The binder covered a patch of spermidine N(1)-acetyltransferase from Actinomycetes made up of a proline-containing loop, one face of a helix bearing methionines, and a polar stretch of neighbouring loops and strands.

Target sequence: MSPAPTLTDAREGAPVVILRAHRPDDAQGSYEQCQDPLSQEWTTVPLPYTREMAHGFVTEMMPGGWSDDSEWGFALDVDGRYAGTVSLRNEGDGRAEIAYGSHPWVRGTGAVERALRLLLDWGFAERDLRTVVWWANTGNWASRKVAWRLGFTMEGTVRQYLPHRGELRDAWVATLLAGDPREPRTAWDGPS

Starting sequence of the 63-residue minibinder: GDRELKQLVQKVMSDQLKEAGLSMSNKQFDFYTQFIFRKVKITGRYEEIPSSVDFYIKIVNGL

A model of the two together, with the target as the first chain:
Amino acid sequence: MSPAPTLTDAREGAPVVILRAHRPDDAQGSYEQCQDPLSQEWTTVPLPYTREMAHGFVTEMMPGGWSDDSEWGFALDVDGRYAGTVSLRNEGDGRAEIAYGSHPWVRGTGAVERALRLLLDWGFAERDLRTVVWWANTGNWASRKVAWRLGFTMEGTVRQYLPHRGELRDAWVATLLAGDPREPRTAWDGPS
Amino acid sequence: GDRELKQLVQKVMSDQLKEAGLSMSNKQFDFYTQFIFRKVKITGRYEEIPSSVDFYIKIVNGL
């Protein structure tokens, strides 16, 4: 059993980004994040999301993933404040799905991208990952831009695949391989 | 396969909710059954499904 390591992106003139193990006092930030309508719209957060569920998430679900290698989830800490969770969900055979949710206050600051670079570098180097897959509902251009900046290759659209509010929605799928450059592979094809 | 394992986790959750006289929303049900499914698929510890289900039923119901 290996606890989550601490990964740090510290640079002059920018907030300190840390990926670390979850701790009990992250439960409040998790609860607050999941009350946000955008989190509810673009993620699979269980609704209603209670304080007890947030406590179980940070004290049981995330540490449990580390204990059995089913999911490597980190608390995202920006300048000492809980700002979300980023993870790699193990799929076996060197494959993982990247997943993340961020607190509203950190969005648009670049901190999530910095965090995902730490996560990906760690996963490829320390878990011998070969392929990371990314999914999003079509129309989630903010998430697609982050994936594009990180060097993901857009593989296509899977029609009527991801559940959303009682309907199936189209999904984008993309991949990043261990040997890929971590920078845009194509011209940006979305909105300005 | 994966479908059968997912259906097993869902059935255990349904059965234990009914036995306890408890409930959860469709979104809570989907979230926790998917989580348990992903975990068991990697670990192979099928025997932990009932205790995992029980734990999350209690979390959701404030027990």
């Amino acid at each position: 059993m290996s606890p989550a390591p601490t990964l740090t992106d510290a640079r002059e003139g920018a907030p300190v980004v840390i990926l670390r193990a979850h701790r009990p006092d992250d439960a409040q930030g998790s609860y607050e994040q999941c009350q946000d309508p955008l989190s509810q719209e673009w993620t699979t957060v269980p609704l209603p999301y209670t304080r007890e569920m947030a406590h179980g998430f940070v004290t049981e679900m995330m540490p449990g993933g580390w204990s059995d290698d089913s999911e490597w989830g980190f608390a995202l800490d920006v300048d000492g404040r809980y700002a979300g969770t980023v993870s790699l969900r193990n799929e076996g055979d060197g494959r993982a799905e990247i997943a993340y949710g961020s607190h509203p206050w950190v969005r648009g600051t670049g901190a999530v991208e910095r965090a995902l670079r730490l996560l990906l570098d760690w996963g490829f180097a320390e878990r011998d990952l070969r392929t990371v897959v990314w999914w999003a509902n079509t129309g989630n251009w903010a998430s697609r831009k982050v994936a594009w900046r990180l060097g993901f290759t857009m593989e296509g659209t899977v029609r009527q695949y991801l559940p959303h509010r009682g309907e199936l929605r189209d999904a984008w799928v993309a991949t990043l391989l261990a040997g890929d450059p971590r920078e845009p592979r194509t011209a940006w094809d979305g909105p300005s | 396969g994966d479908r059968e394992l997912k259906q097993l986790v869902q059935k255990v959750m349904s059965d234990q909710l009914k036995e306890a006289g408890l409930s959860m929303s469709n979104k809570q049900f989907d979230f926790y059954t998917q989580f348990i499914f992903r975990k068991v698929k990697i670990t192979g510890r099928y025997e932990e499904i009932p205790s995992s289900v029980d734990f999350y039923i209690k979390i959701v119901n404030g027990l």

All structures and effects on binding described here were computed, and none was measured.

The binder's second helix ran from the target's P46–P48 loop, across target M53 and M61, to the region of target D68 and R89. Its third helix lay against target M53, E60 and M61. Each round made one mutation in the best design so far and was judged against that design.

Round 1, Q28->Y, made the modelled interaction much weaker. The glutamine, in helix 2, had rested against target L47, P48 and M53 and hydrogen-bonded to the P48 backbone. Tyrosine kept that bond and added one to the target L47 backbone, but binder S25 lost its own bond there, binder K27 gained one, and binder Y32 left target M61. The larger ring may have unsettled its neighbours.

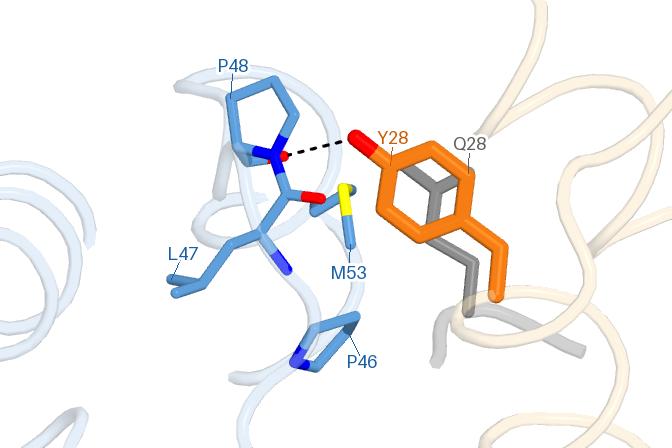
Q28->Y, with the old side chain in gray, the new one in orange, and target P46, L47, P48 and M53 in blue. Throughout, dashed lines are the polar contacts of just the one model drawn; the text counts only contacts that most of the models share.

In round 2, I42->L was predicted to impair binding severely. Isoleucine, late in helix 2, had fitted against target S70, N90 and E91, whereas the leucine variant could not be placed reliably on the target. The two side chains are equal in size, so the position of the branch probably mattered.

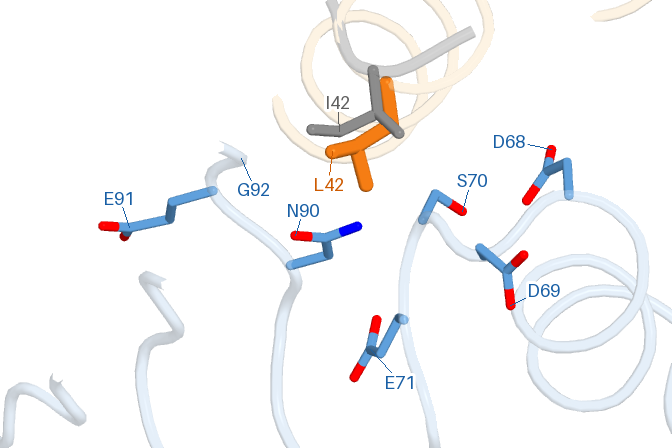
I42->L laid onto the earlier pose, near target S70, N90 and E91.

R38->E, in round 3, was predicted to be strongly deleterious. This helix 2 arginine had lain against target R89 despite their shared positive charge. Glutamate might seem a better partner, yet it left no trustworthy model of the complex, suggesting that the arginine contributed more than the repulsion cost.

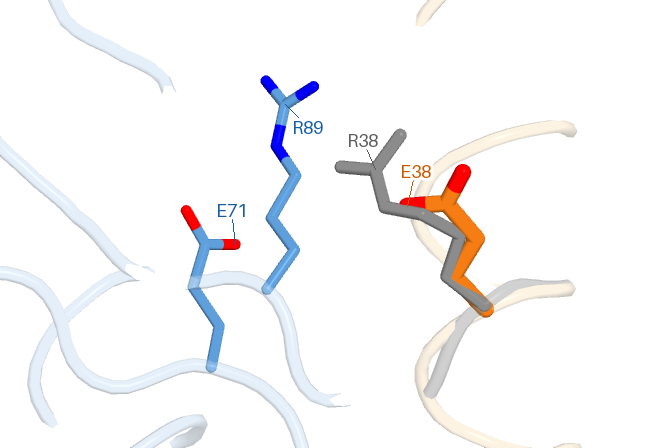
R38->E superimposed on the earlier pose, with target E71 and R89.

Round 4 tried S25->R, and predicted binding fell sharply. Serine, in the loop before helix 2, had hydrogen-bonded to the backbone of target L47. With arginine the binder's placement became uncertain, perhaps because a long side chain could not reproduce so close a contact.

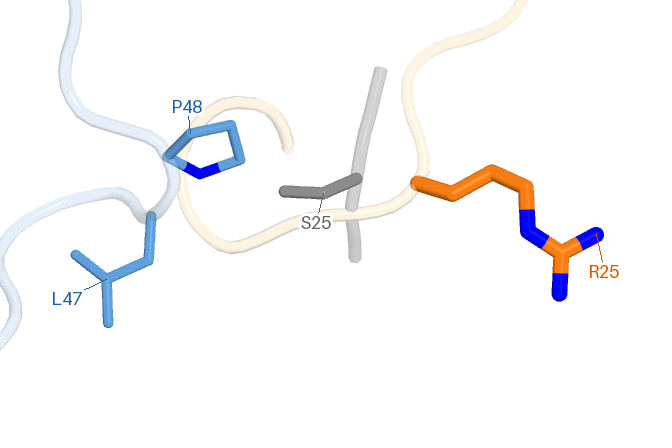
S25->R laid onto the earlier pose, beside target L47 and P48.

With S25->L in round 5, the modelled interaction was also far weaker. Leucine has no hydroxyl to offer the target L47 backbone, and no dependable complex emerged. This suggested that arginine's charge had not been the only difficulty.

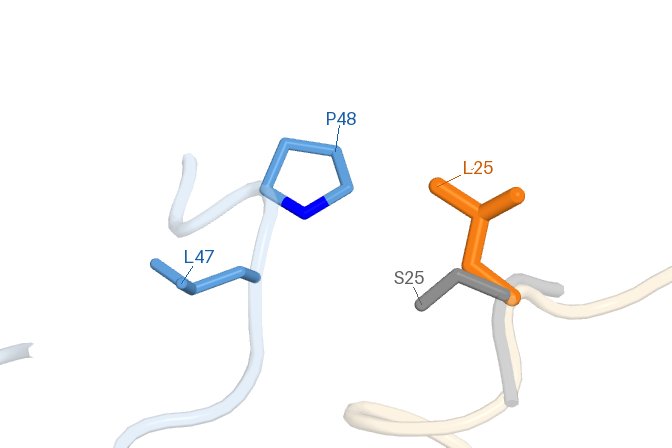
S25->L and target L47 and P48, overlaid in the earlier pose.

Round 6, S25->F, was predicted to impair binding greatly. A bulky ring replaced the small hydrogen-bonding partner of target L47, and the binding geometry was left unresolved. Crowding and the missing hydroxyl were both plausible causes.

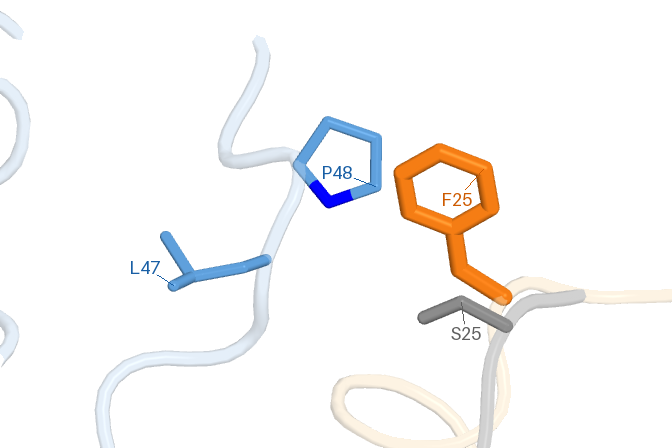
S25->F superimposed on the earlier pose, next to target L47 and P48.

Y32->M, in round 7, weakened the modelled interaction considerably. From helix 2, tyrosine had touched both M53 and M61 of the target, while methionine gave no reliable arrangement. Aromatic rings pair well with methionine, and a thin, flexible chain may have been unable to span the two.

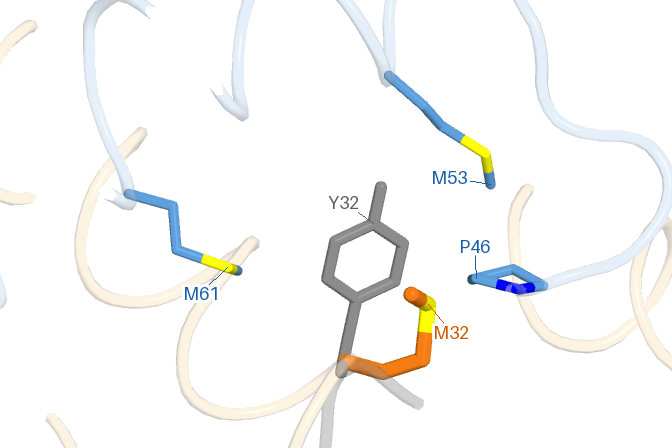
Y32->M with target P46, M53 and M61.

In round 8, K27->F was predicted to be highly deleterious. Lysine, early in helix 2, had leaned on target L47 with its charge close to target R165. Phenylalanine removed that repulsion, but the variant could not be positioned with confidence. A rigid, nonpolar ring perhaps suited this partly charged site poorly.

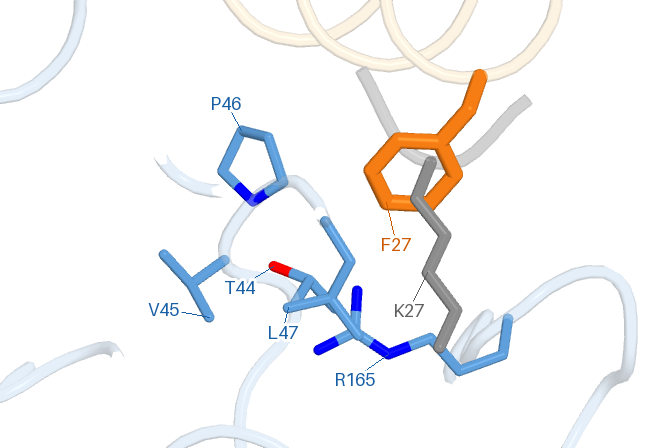
K27->F among target T44, V45, P46, L47 and R165.

Round 9 introduced K39->Y, which made the computed interaction much weaker. This helix 2 lysine had lain along target D68, formed a salt bridge with it and hydrogen-bonded to the target G64 backbone. Tyrosine cannot supply the positive charge, a likely reason that no convincing complex remained.

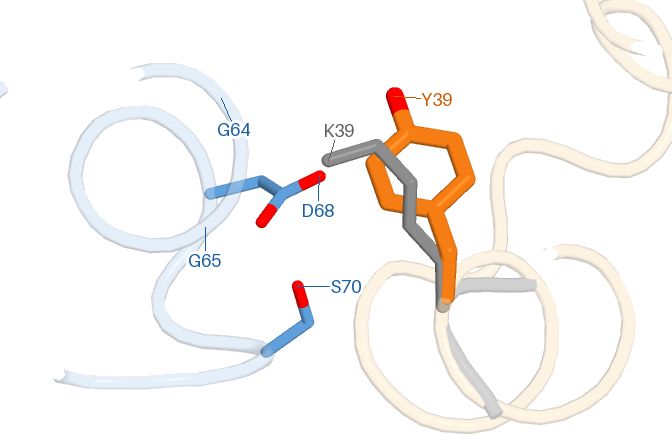
K39->Y laid onto the earlier pose, with target G64, G65, D68 and S70.

A large loss of binding was predicted for R38->M in round 10. Methionine kept a long side chain and removed the like charge beside target R89, yet the bound position was uncertain. Taken with the glutamate result, this pointed to a role for arginine's charged tip, although the contact with target R89 did not explain it.

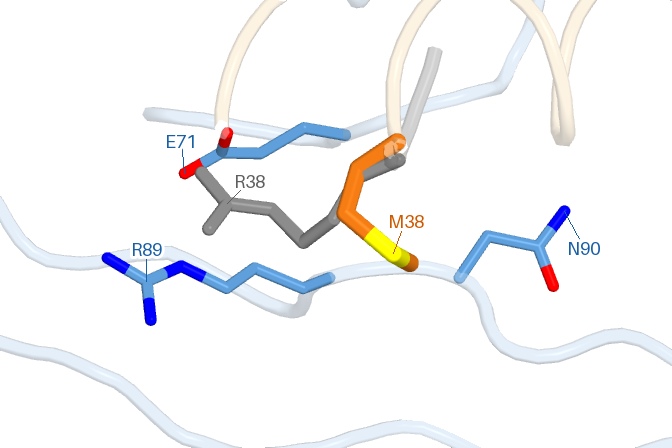
R38->M overlaid on the earlier pose, near target E71, R89 and N90.

Round 11, F55->T, made the modelled interaction stronger. Both the old and new side chains touched target E60 from helix 3. With threonine, binder I59 also reached target G56 and E60, while binder Q28 lost its contact with target L47. Removing the ring may have let helix 3 settle closer to the target helix. This variant replaced the starting sequence as the best design so far.

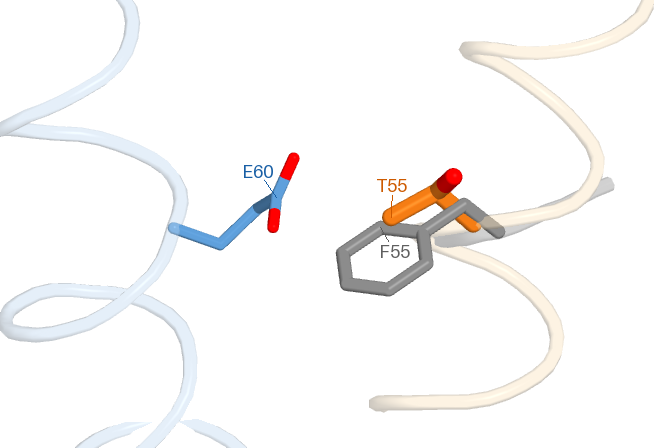
F55->T beside target E60.

In round 12, I42->E was predicted to be very deleterious. Isoleucine's fit against target S70, N90 and E91 gave way to an unreliable model. Repulsion from target E91 may have contributed, but leucine had also fared badly, so the loss of isoleucine's shape was the simpler shared explanation.

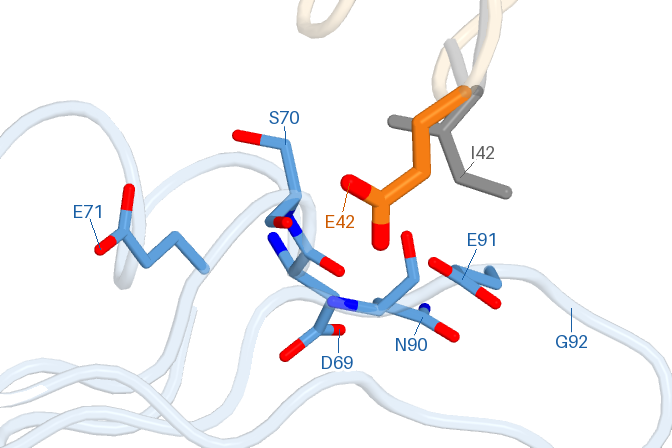
I42->E superimposed on the earlier pose, with target S70, E71, N90 and E91.

Y56->L, in round 13, left the modelled interaction far weaker. The helix 3 tyrosine had covered target E60 and M61, and the leucine variant had no well-defined placement. Leucine probably lacked the reach and flat face needed to meet both residues.

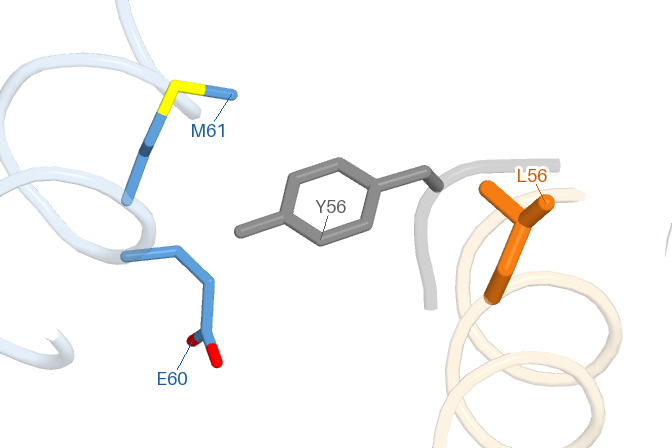
Y56->L laid onto the earlier pose, beside target E60 and M61.

Round 14 tested I59->R, which was predicted to impair binding heavily. Isoleucine, in helix 3, had sat against target M53, G56 and E60. Arginine could in principle pair with that glutamate, but it yielded no credible complex. The shallow surface over a glycine seemed better suited to a compact hydrophobic group.

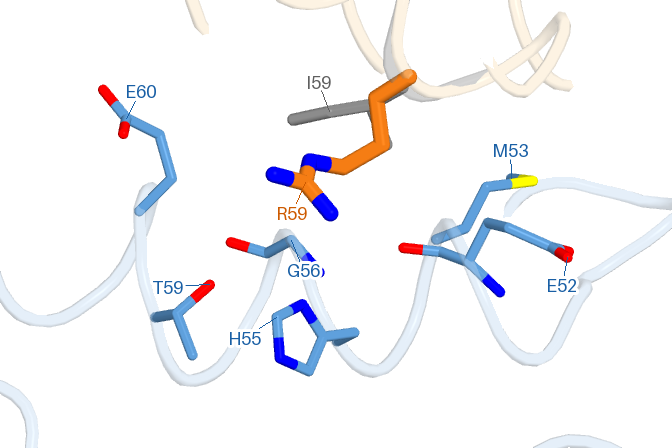
I59->R overlaid on the earlier pose, near target M53, G56 and E60.

S25->T, in round 15, was predicted to be roughly neutral. Threonine preserved the hydrogen bond to the target L47 backbone and added contact with target P48, without a clear benefit. Alongside the arginine, leucine and phenylalanine results, this suggested a need for a small hydroxyl-bearing residue. Serine was retained.

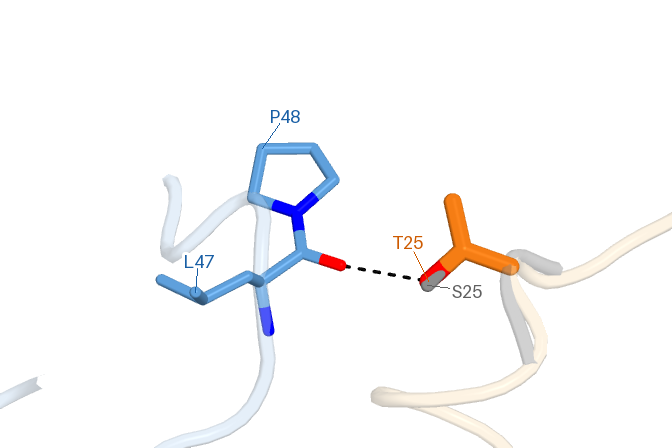
S25->T with target L47 and P48.

In round 16, K27->D was predicted to improve binding. Where lysine had set a positive charge beside target R165, aspartate formed a salt bridge. It also stayed against target L47, hydrogen-bonded to that residue's backbone and touched target P46, although binder V60 lost contact with target M53. Since phenylalanine had removed the repulsion too, the gain probably came from the new polar bonds made by a short side chain. The mutation was carried forward with F55->T.

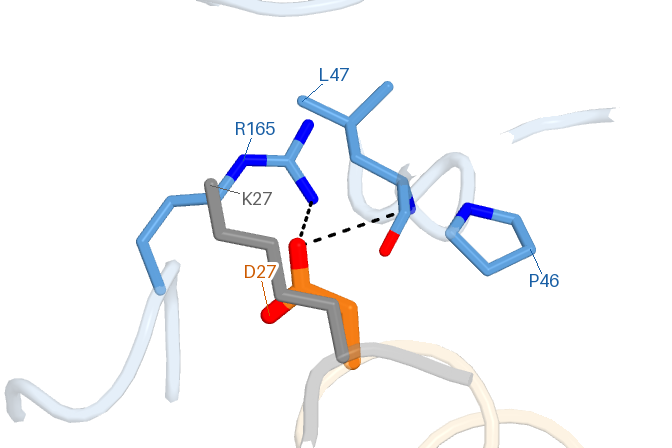
K27->D with target P46, L47 and R165.

Round 17, F35->W, left the modelled interaction about as strong as before. Phenylalanine, midway along helix 2, had rested on target M61, and tryptophan extended this to target M62, G65 and E71. However, target D68 lost both its packing with binder K39 and a salt bridge with binder R45. The gains and losses may have cancelled, and phenylalanine stayed.

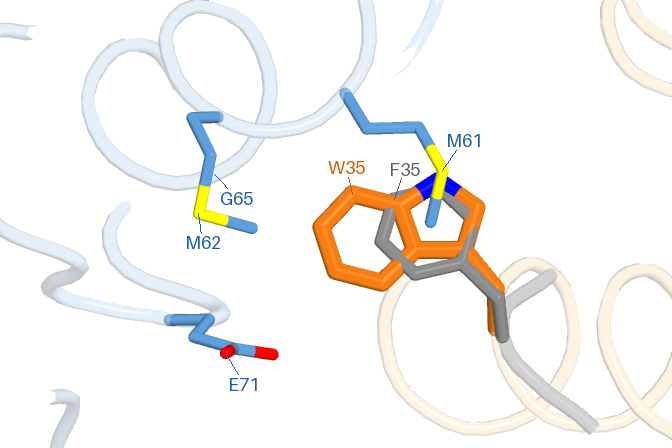
F35->W among target M61, M62, G65 and E71.

The best design overall carried K27->D/F55->T. Its interface was modelled with confidence, and its predicted binding was far better than that of the starting design.

Final sequence: GDRELKQLVQKVMSDQLKEAGLSMSNDQFDFYTQFIFRKVKITGRYEEIPSSVDTYIKIVNGL

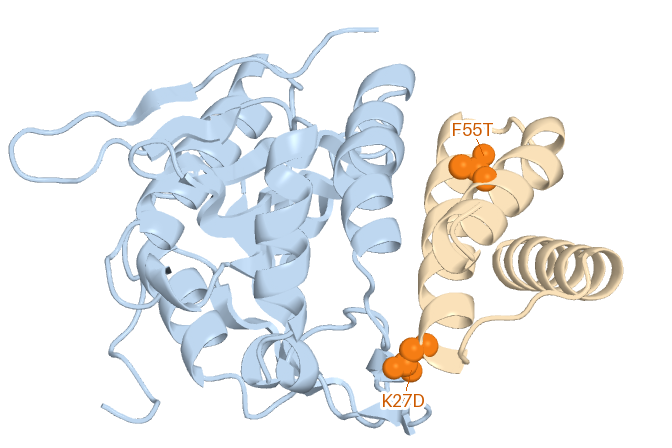
The whole final complex, with the target in pale blue, the binder in pale orange and the K27->D/F55->T side chains as orange spheres.

At the target's P46–P48 loop, the predictions favored modestly sized polar binder residues that bonded to the backbone: serine or threonine at 25, glutamine at 28, and aspartate at 27, which also paired with target R165. Over target M53 and M61, they favored the rings of binder Y32 and Y56. Binder F31, which was never varied, shared this surface, as did position 35, where phenylalanine and tryptophan served about equally. Near target G56 and E60, the preferred binder residues were a small threonine at 55 and isoleucine at 59.

At the polar end of the site, the predictions favored binder K39 against target D68, binder I42 against target S70, N90 and E91, and binder R38, which formed a salt bridge with target E71 in the final model. They argued against bulky replacements at binder positions 25, 27 and 28, giving up the rings at 32 and 56, glutamate or even leucine at 42, arginine at 59, and removing the positive charge at 38 or 39.